# Fitting a minibinder to a MurR/RpiR family regulator

How can a small protein cover oily side chains without stranding the polar groups among them? That is the problem posed by this site on a MurR/RpiR family transcriptional regulator from Enterococcus ureilyticus, whose mostly helical surface mixes leucine, methionine and phenylalanine with histidine and charged residues.

The target sequence, possibly a single domain of the protein: MFDLEKVQSLNELEMLVYHYVLEHMDNIPKLTIRQLSTNGHVSTSTILRFCSKIGFDGFSELKYAIKNGEEQQPFLTNFTLLRYTLILF

The starting minibinder, 92 residues long: MSEEEKKFFREKLEDIKKDPERAEKFVNFFTGKKSERIEYAKEVAKNPDLSSEEKLLKIEAQVQMAKLFKFLRKQGYNTVEEIFEALLKMLE

The predicted pose of the binder on its target:
Amino acid sequence: MFDLEKVQSLNELEMLVYHYVLEHMDNIPKLTIRQLSTNGHVSTSTILRFCSKIGFDGFSELKYAIKNGEEQQPFLTNFTLLRYTLILF
Amino acid sequence: MSEEEKKFFREKLEDIKKDPERAEKFVNFFTGKKSERIEYAKEVAKNPDLSSEEKLLKIEAQVQMAKLFKFLRKQGYNTVEEIFEALLKMLE
């Protein structure tokens, strides 16, 4: 998981990178930055700014963190996270 | 998850379930088209009332719950009623 205490505010394009990364998290460690740029329809500089704003020094560091974080149990995390959307309903 | 948290989510899900329109909106929010989820992400990004942390958590919650609902559908829970049944069982 990302370190939320160090996260800077993302603009719209950087938020789309975040969305893509979450949607395709299992595949992110297998991608080059150019492949992510192509697949996510964003520039590589947008990807690098995203990585920096969420506390990583480049895409390689992000990939390493994602690979290590895949051992978590996201199922329980899903319910904990649900509290942030319940107000919509 | 603590028993207090389980109780909170159980009660909230039961409230939503009682109203068919709210229940359908709840399920559709997580099972809708990718384009609709992307538009939500853009709206969250532009919302001046949300902290950076809140924005990231809201997007993560939508994406992760969407993955859970996709999993539930593969397990045979397809209708709104069946999805609520599965979610409530997880909170027992």

All structures and binding effects described here are computed, and none has been measured. Each candidate mutates the binder that is the running best, initially the starting design, and mutations carry forward only when a candidate takes its place.

## 1. What does A41V do on helix 3?

The binder's Ala41 rests against target His19. With valine there, predicted binding is improved, and this candidate becomes the running best. Val41 keeps that contact and also reaches target Met15 and Leu16, so its extra methyl groups probably fill a hydrophobic space.

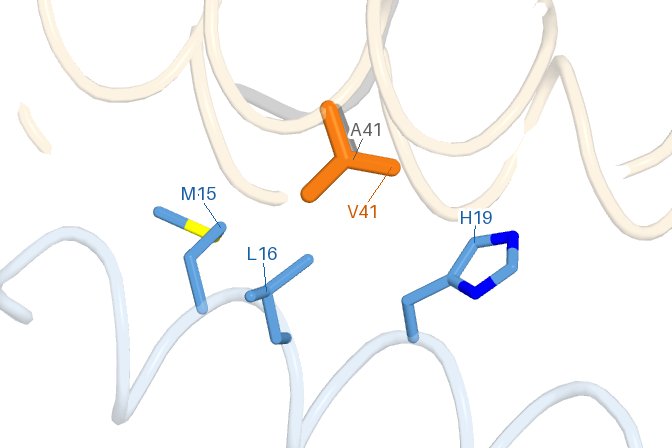
A41V, with the old side chain in gray, the new one in orange, and target Met15, Leu16 and His19 in blue. In every panel, a dashed line is a polar contact in that particular model; the text follows the consensus of the predictions, so the two can differ.

## 2. How do M65K, L87M and L91A fare together?

On binder helix 4, Met65 touches target Thr85, while the two helix 5 leucines have no steady partner in the running best. The combination is predicted to be tolerated, but is not carried forward. Lys65 still meets Thr85, Met87 reaches target Leu82, and Ala91 grazes target Phe79. Lysine's hydrocarbon stem may partly stand in for methionine.

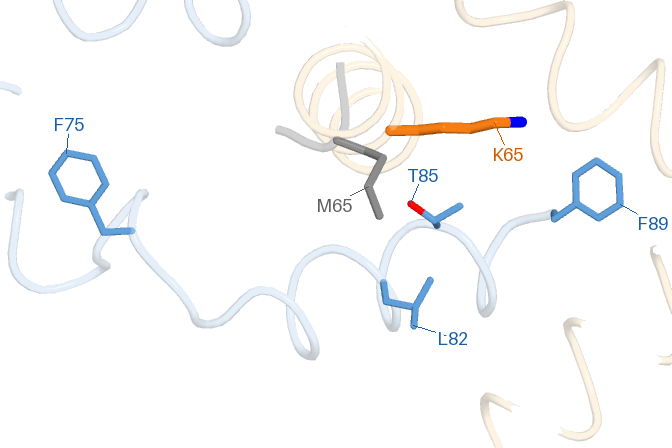
M65K beside target Phe75, Leu82, Thr85 and Phe89.

## 3. What follows from E5T, F8V and L91M?

On binder helix 1, Glu5 lies against target Phe79 and Phe8 against target Arg83; Leu91, on helix 5, has no lasting contact. Predicted binding is essentially unchanged, and the running best stays. Thr5 and Val8 lose steady contact with the target, while Met91 meets its Phe79. These contacts may matter little, or the losses and gain may cancel.

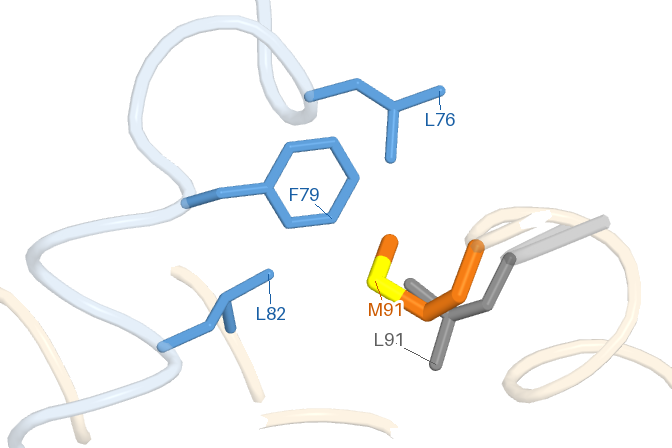
L91M near target Leu76, Phe79 and Leu82.

## 4. What happens with M1L, I59M and M65S?

The binder's N-terminal Met1 touches target Leu82. On helix 4, Ile59 sits against target Met15, Tyr18 and His19, and Met65 against target Thr85. This candidate is strongly disfavored by the calculation. No reliable bound arrangement emerges, so contacts cannot explain the result. Disturbed helix 4 packing is plausible, but no single mutation can be blamed.

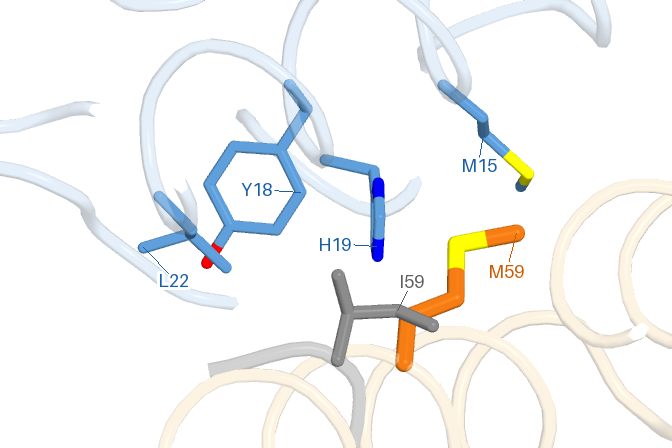
I59M with target Met15, Tyr18, His19 and Leu22.

## 5. How does helix 4 respond to L56I, V63A and K67R?

The binder's Leu56 contacts target Leu4, Val7, Met15 and Tyr18, with a backbone hydrogen bond to the tyrosine. Val63 touches target His19, Leu22 and Glu23, while Lys67 touches that glutamate and hydrogen-bonds to the Leu22 backbone. Together the mutations are predicted to be advantageous, and all three enter the running best.

Ile56 and Ala63 keep the same packing partners, although the backbone bond to Tyr18 is gone. Arg67 trades the Leu22 bond for a salt bridge with target Asp26 and contact with target Phe75. The binder's Glu60 also gains a hydrogen bond to Tyr18. Both fit and charge pairing may contribute.

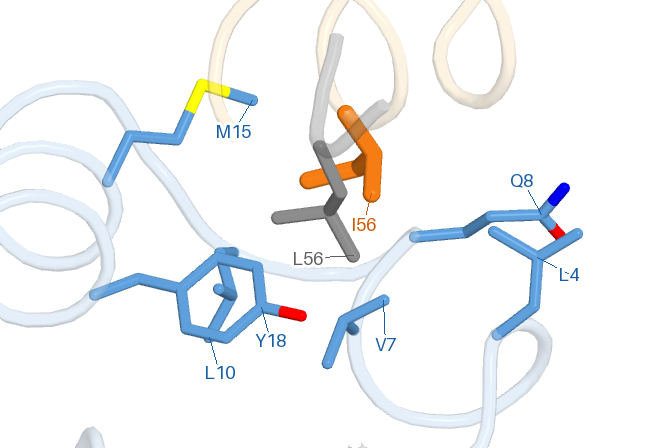
L56I among target Leu4, Val7, Gln8, Leu10, Met15 and Tyr18.

## 6. What does the reversal I56L show?

The binder's Ile56 nestles against target Leu4, Val7, Met15 and Tyr18. Restoring leucine reduces predicted binding, so isoleucine stays. Leu56 picks up target Gln8 but loses Leu4 and Met15. Because these side chains are isomers, the likely difference is shape: branching close to the backbone seems to suit this patch.

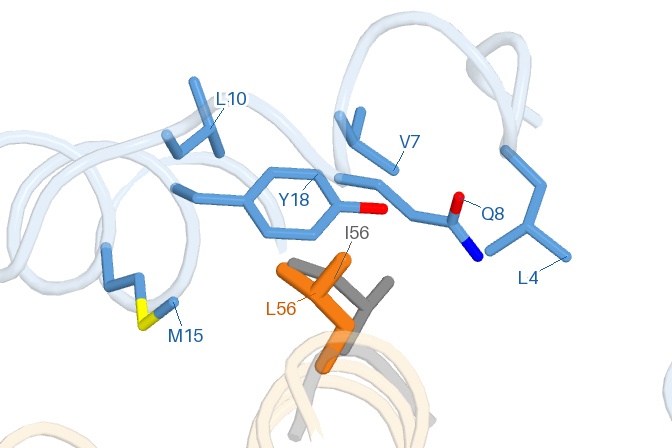
I56L among target Leu4, Val7, Gln8, Leu10, Met15 and Tyr18.

## 7. What comes of pairing K42R with M65K?

Lys42, on binder helix 3, touches target Leu16, and Met65 lies against target Leu82 and Thr85. The pair is predicted to be very damaging. Arg42 keeps its partner, but Lys65 retains only Thr85, and the binder's Phe9 loses target Phe79 and Leu82. A charge may be costly beside this oily surface. However, M65K was tolerated in candidate 2, so K42R or the different surrounding sequence could be responsible.

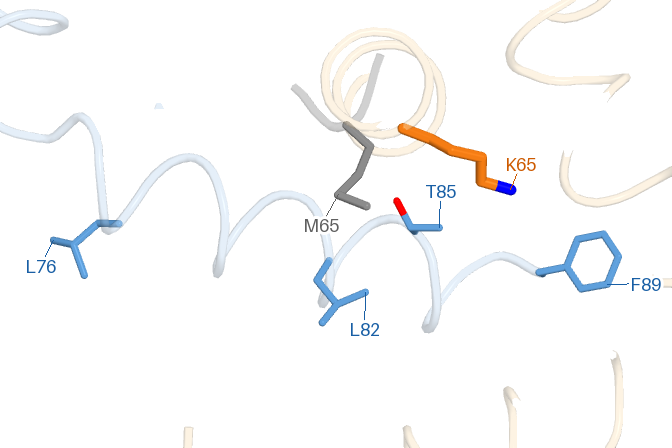
M65K near target Leu76, Leu82, Thr85 and Phe89.

## 8. What is the effect of F30M on helix 2?

The binder's Phe30 presses against target Thr85 and Phe89. Predicted binding is sharply reduced by the mutation. Met30 only brushes those residues, and the binder's Lys55 and Ile56 lose contact with target Met15. A flexible chain apparently cannot replace the broad, rigid ring, even though both are hydrophobic.

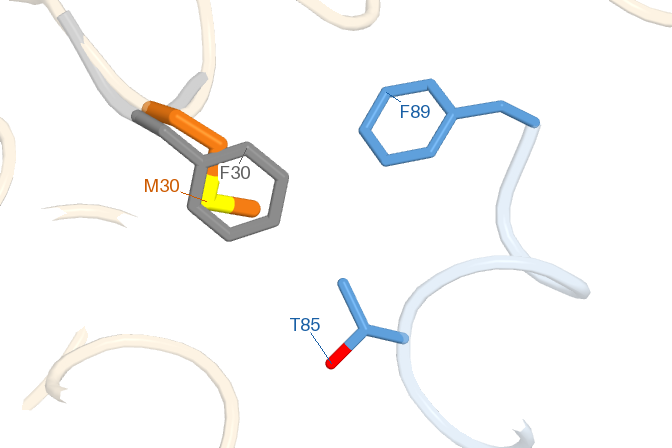
F30M beside target Thr85 and Phe89.

## 9. How do F26H and E60D act in combination?

Phe26, on binder helix 2, contacts target Leu86 and Phe89. Glu60 touches target Met1, Tyr18, Leu22 and Leu81, and hydrogen-bonds to the tyrosine. The calculation disfavors this candidate. His26 merely skims Phe89, while Asp60 keeps the hydrogen bond but loses Met1 and Leu81. Thinner nonpolar packing at either position could account for the result.

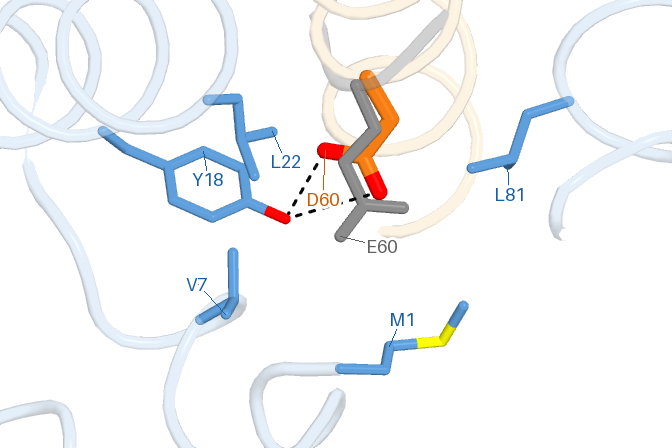
E60D with target Met1, Val7, Tyr18, Leu22 and Leu81.

## 10. What do E5D and F9N do on helix 1?

The binder's Glu5 now has no steady partner, whereas Phe9 spans target Phe79, Leu82, Arg83 and Leu86. These mutations are predicted to be harmful. Asp5 forms a hydrogen bond with target Thr80 and a salt bridge with Arg83, and Asn9 bonds to the Phe79 backbone while still touching both leucines. Polar groups must shed water to pair up, so the new bonds may not repay the loss of the ring.

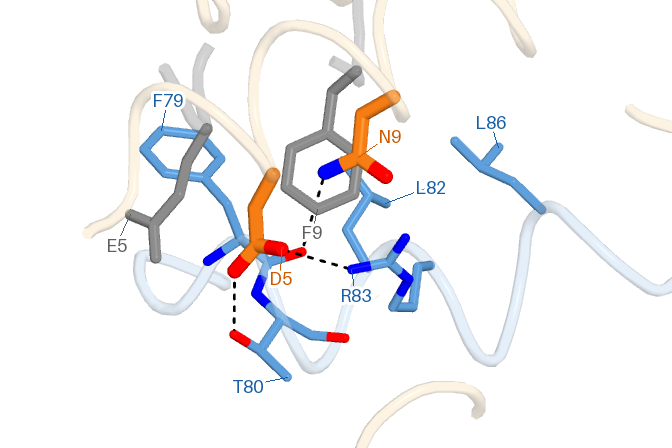
F9N and E5D facing target Phe79, Thr80, Leu82, Arg83 and Leu86.

## 11. How does F26L compare with the running best?

The ring of binder Phe26 lies against target Leu86 and Phe89. With leucine in its place, predicted binding is reduced. Leu26 reaches the same partners, so its contacts alone do not explain the drop. The larger, flatter phenylalanine may cover them more fully.

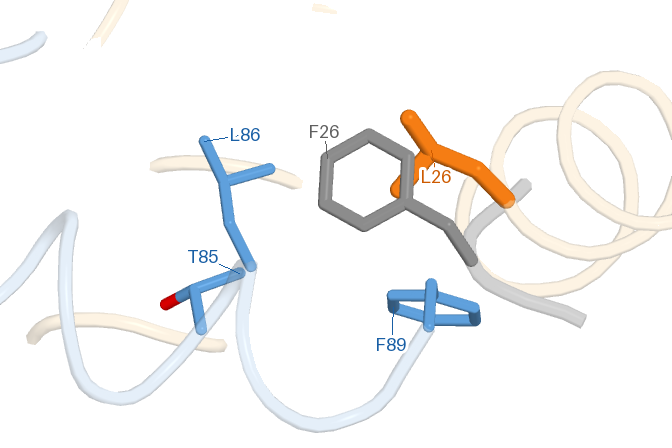
F26L next to target Thr85, Leu86 and Phe89.

## 12. What happens when E60L removes a charge?

The binder's Glu60 hydrogen-bonds to target Tyr18 and also touches target Met1, Leu22 and Leu81. The mutation is predicted to be harmless, though it does not displace the running best. Leu60 gives up Tyr18 and keeps the others, suggesting that nonpolar packing can make up for the hydrogen bond.

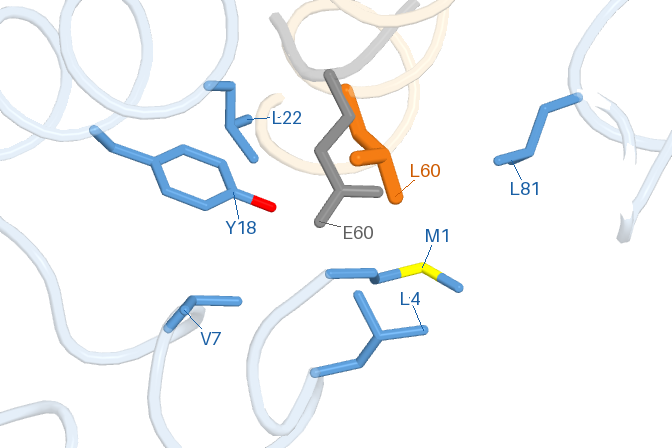
E60L amid target Met1, Leu4, Val7, Tyr18, Leu22 and Leu81.

## 13. What does K55F bring to helix 4?

The binder's Lys55 leans on target Met15. Phenylalanine here is predicted to be severely damaging. The binder cannot be placed with confidence, leaving no contacts to interpret. One possibility is that a bulky ring does not fit where lysine can bend toward water.

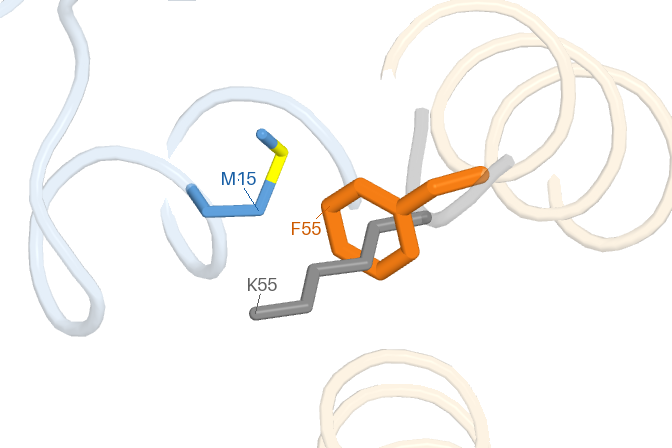
K55F beside target Met15.

## 14. Where do F9Y and L68I lead?

The binder's Phe9 contacts target Phe79, Leu82, Arg83 and Leu86, and Leu68, on helix 4, meets target Phe75. The pair is disfavored by the calculation. Tyr9 exchanges Arg83 for target Thr80, bonding to its backbone, and Ile68 adds target Asn78. These contacts offer no clear explanation, though the added hydroxyl or the altered branching might strain the fit.

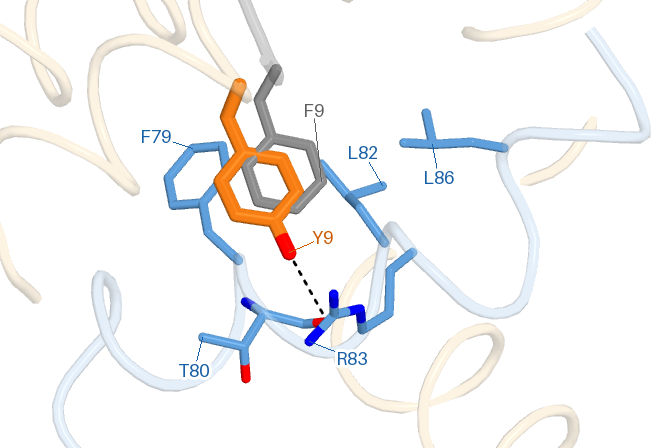
F9Y facing target Phe79, Thr80, Leu82, Arg83 and Leu86.

## 15. What difference does A63T make?

The binder's Ala63 sits against target His19, Leu22 and Glu23. Threonine is predicted to be harmful. Thr63 loses His19, and nearby binder Glu60 loses target Leu22 and Leu81. The larger, more polar side chain may interfere with close packing between the helices.

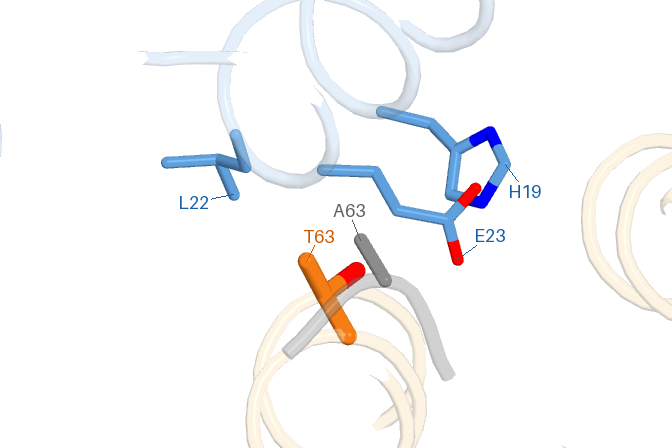
A63T against target His19, Leu22 and Glu23.

## 16. What results from K58E, I59A and E60R?

Along binder helix 4, Lys58 touches target Tyr84, Ile59 touches target Met15 and His19, and Glu60 bonds to target Tyr18 amid nonpolar neighbors. Predicted binding is greatly reduced. There is no dependable model of the complex, so the effects of reversing two charges and trimming a hydrophobic side chain remain unresolved.

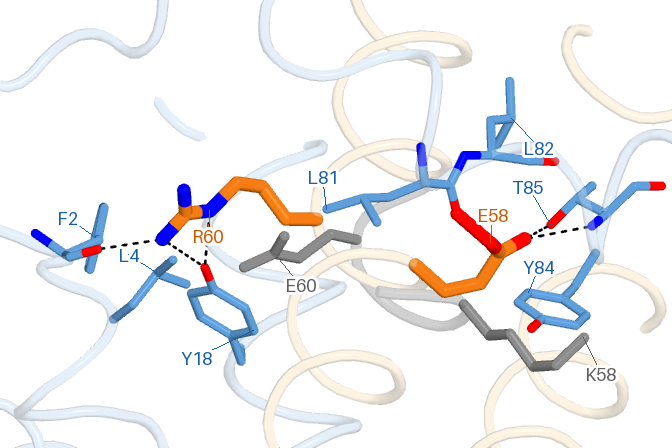
E60R and K58E near target residues including Tyr18, Leu81, Tyr84 and Thr85.

## 17. How does A63L turn out?

The methyl group of binder Ala63 faces target His19, Leu22 and Glu23. Leucine is heavily disfavored by the calculation, which finds no convincing placement for the binder. Crowding is the likely cause: threonine also loses to alanine, and valine gave way to alanine in favored candidate 5.

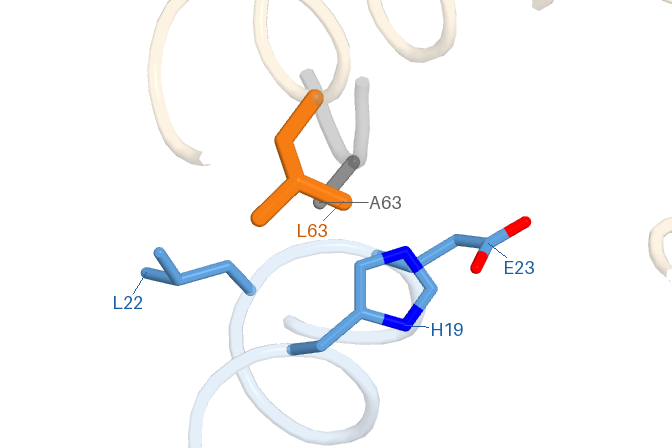
A63L against target His19, Leu22 and Glu23.

## 18. What do K34R and R37G change on helix 3?

The binder's Lys34 hydrogen-bonds to the backbone of target Asn39, and Arg37 forms a salt bridge with target Glu23. The pair is predicted to be helpful and joins the running best.

Arg34 hydrogen-bonds to target His19 and the backbones of target Leu16 and Gly40, while lying against target Tyr20, Gly40 and His41. Gly37 gives up the salt bridge and scarcely reaches His19. Arginine's broad guanidinium group suits such a network, and glycine may make room for it, but neither mutation is tested alone.

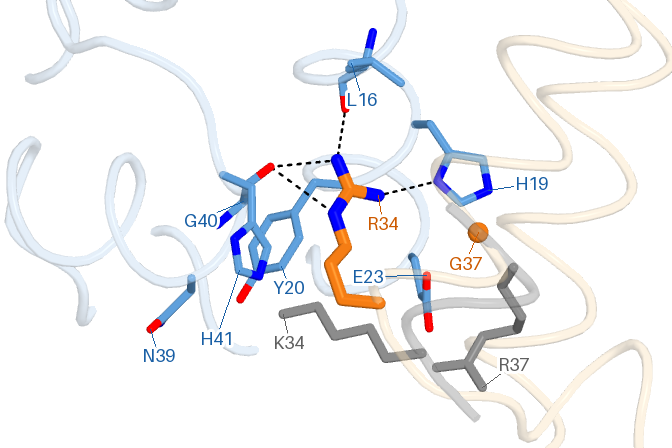
K34R and R37G with target Leu16, His19, Tyr20, Glu23, Asn39, Gly40 and His41.

## The final design

Candidate 18 is the overall best, carrying K34R, R37G, A41V, L56I, V63A and K67R. Its predicted binding is greatly improved over the start, and its interface is modelled with confidence.

Its sequence: MSEEEKKFFREKLEDIKKDPERAEKFVNFFTGKRSEGIEYVKEVAKNPDLSSEEKILKIEAQAQMARLFKFLRKQGYNTVEEIFEALLKMLE

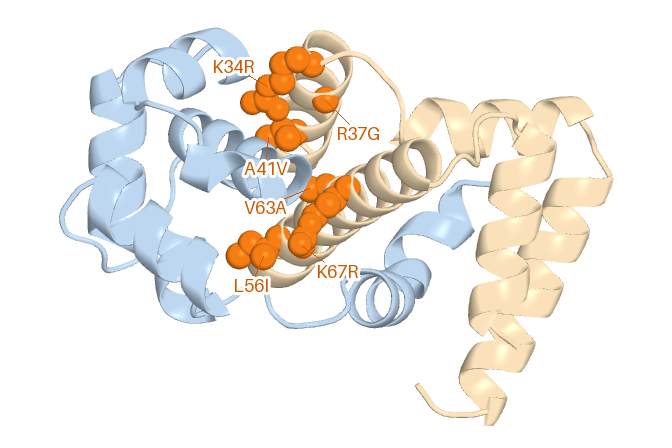
The final complex, with the target in pale blue, the binder in pale orange, and side chains that differ from the start as orange spheres.

## What this target wants from a binder

Along binder helix 4, the predictions favor closely fitted nonpolar side chains: isoleucine over leucine at 56, beside target Leu4 and Val7, and a small alanine at 63. Ile59 covers target Met15 and His19, though its importance is suggested only by combined mutations. Binder position 60 accepts glutamate or leucine. On helix 3, valine is favored over alanine at 41.

Against the target's stretch from Phe79 to Phe89, the predictions favor phenylalanine at binder positions 26 and 30, and probably at 9. For polar contacts, the favored combinations place binder Arg34, accompanied by Gly37, near target His19 and Gly40, and binder Arg67 opposite target Asp26.

The calculations argue against enlarging binder position 63, putting phenylalanine at 55, or trading the interface phenylalanines for smaller or more polar side chains, even when new hydrogen bonds appear.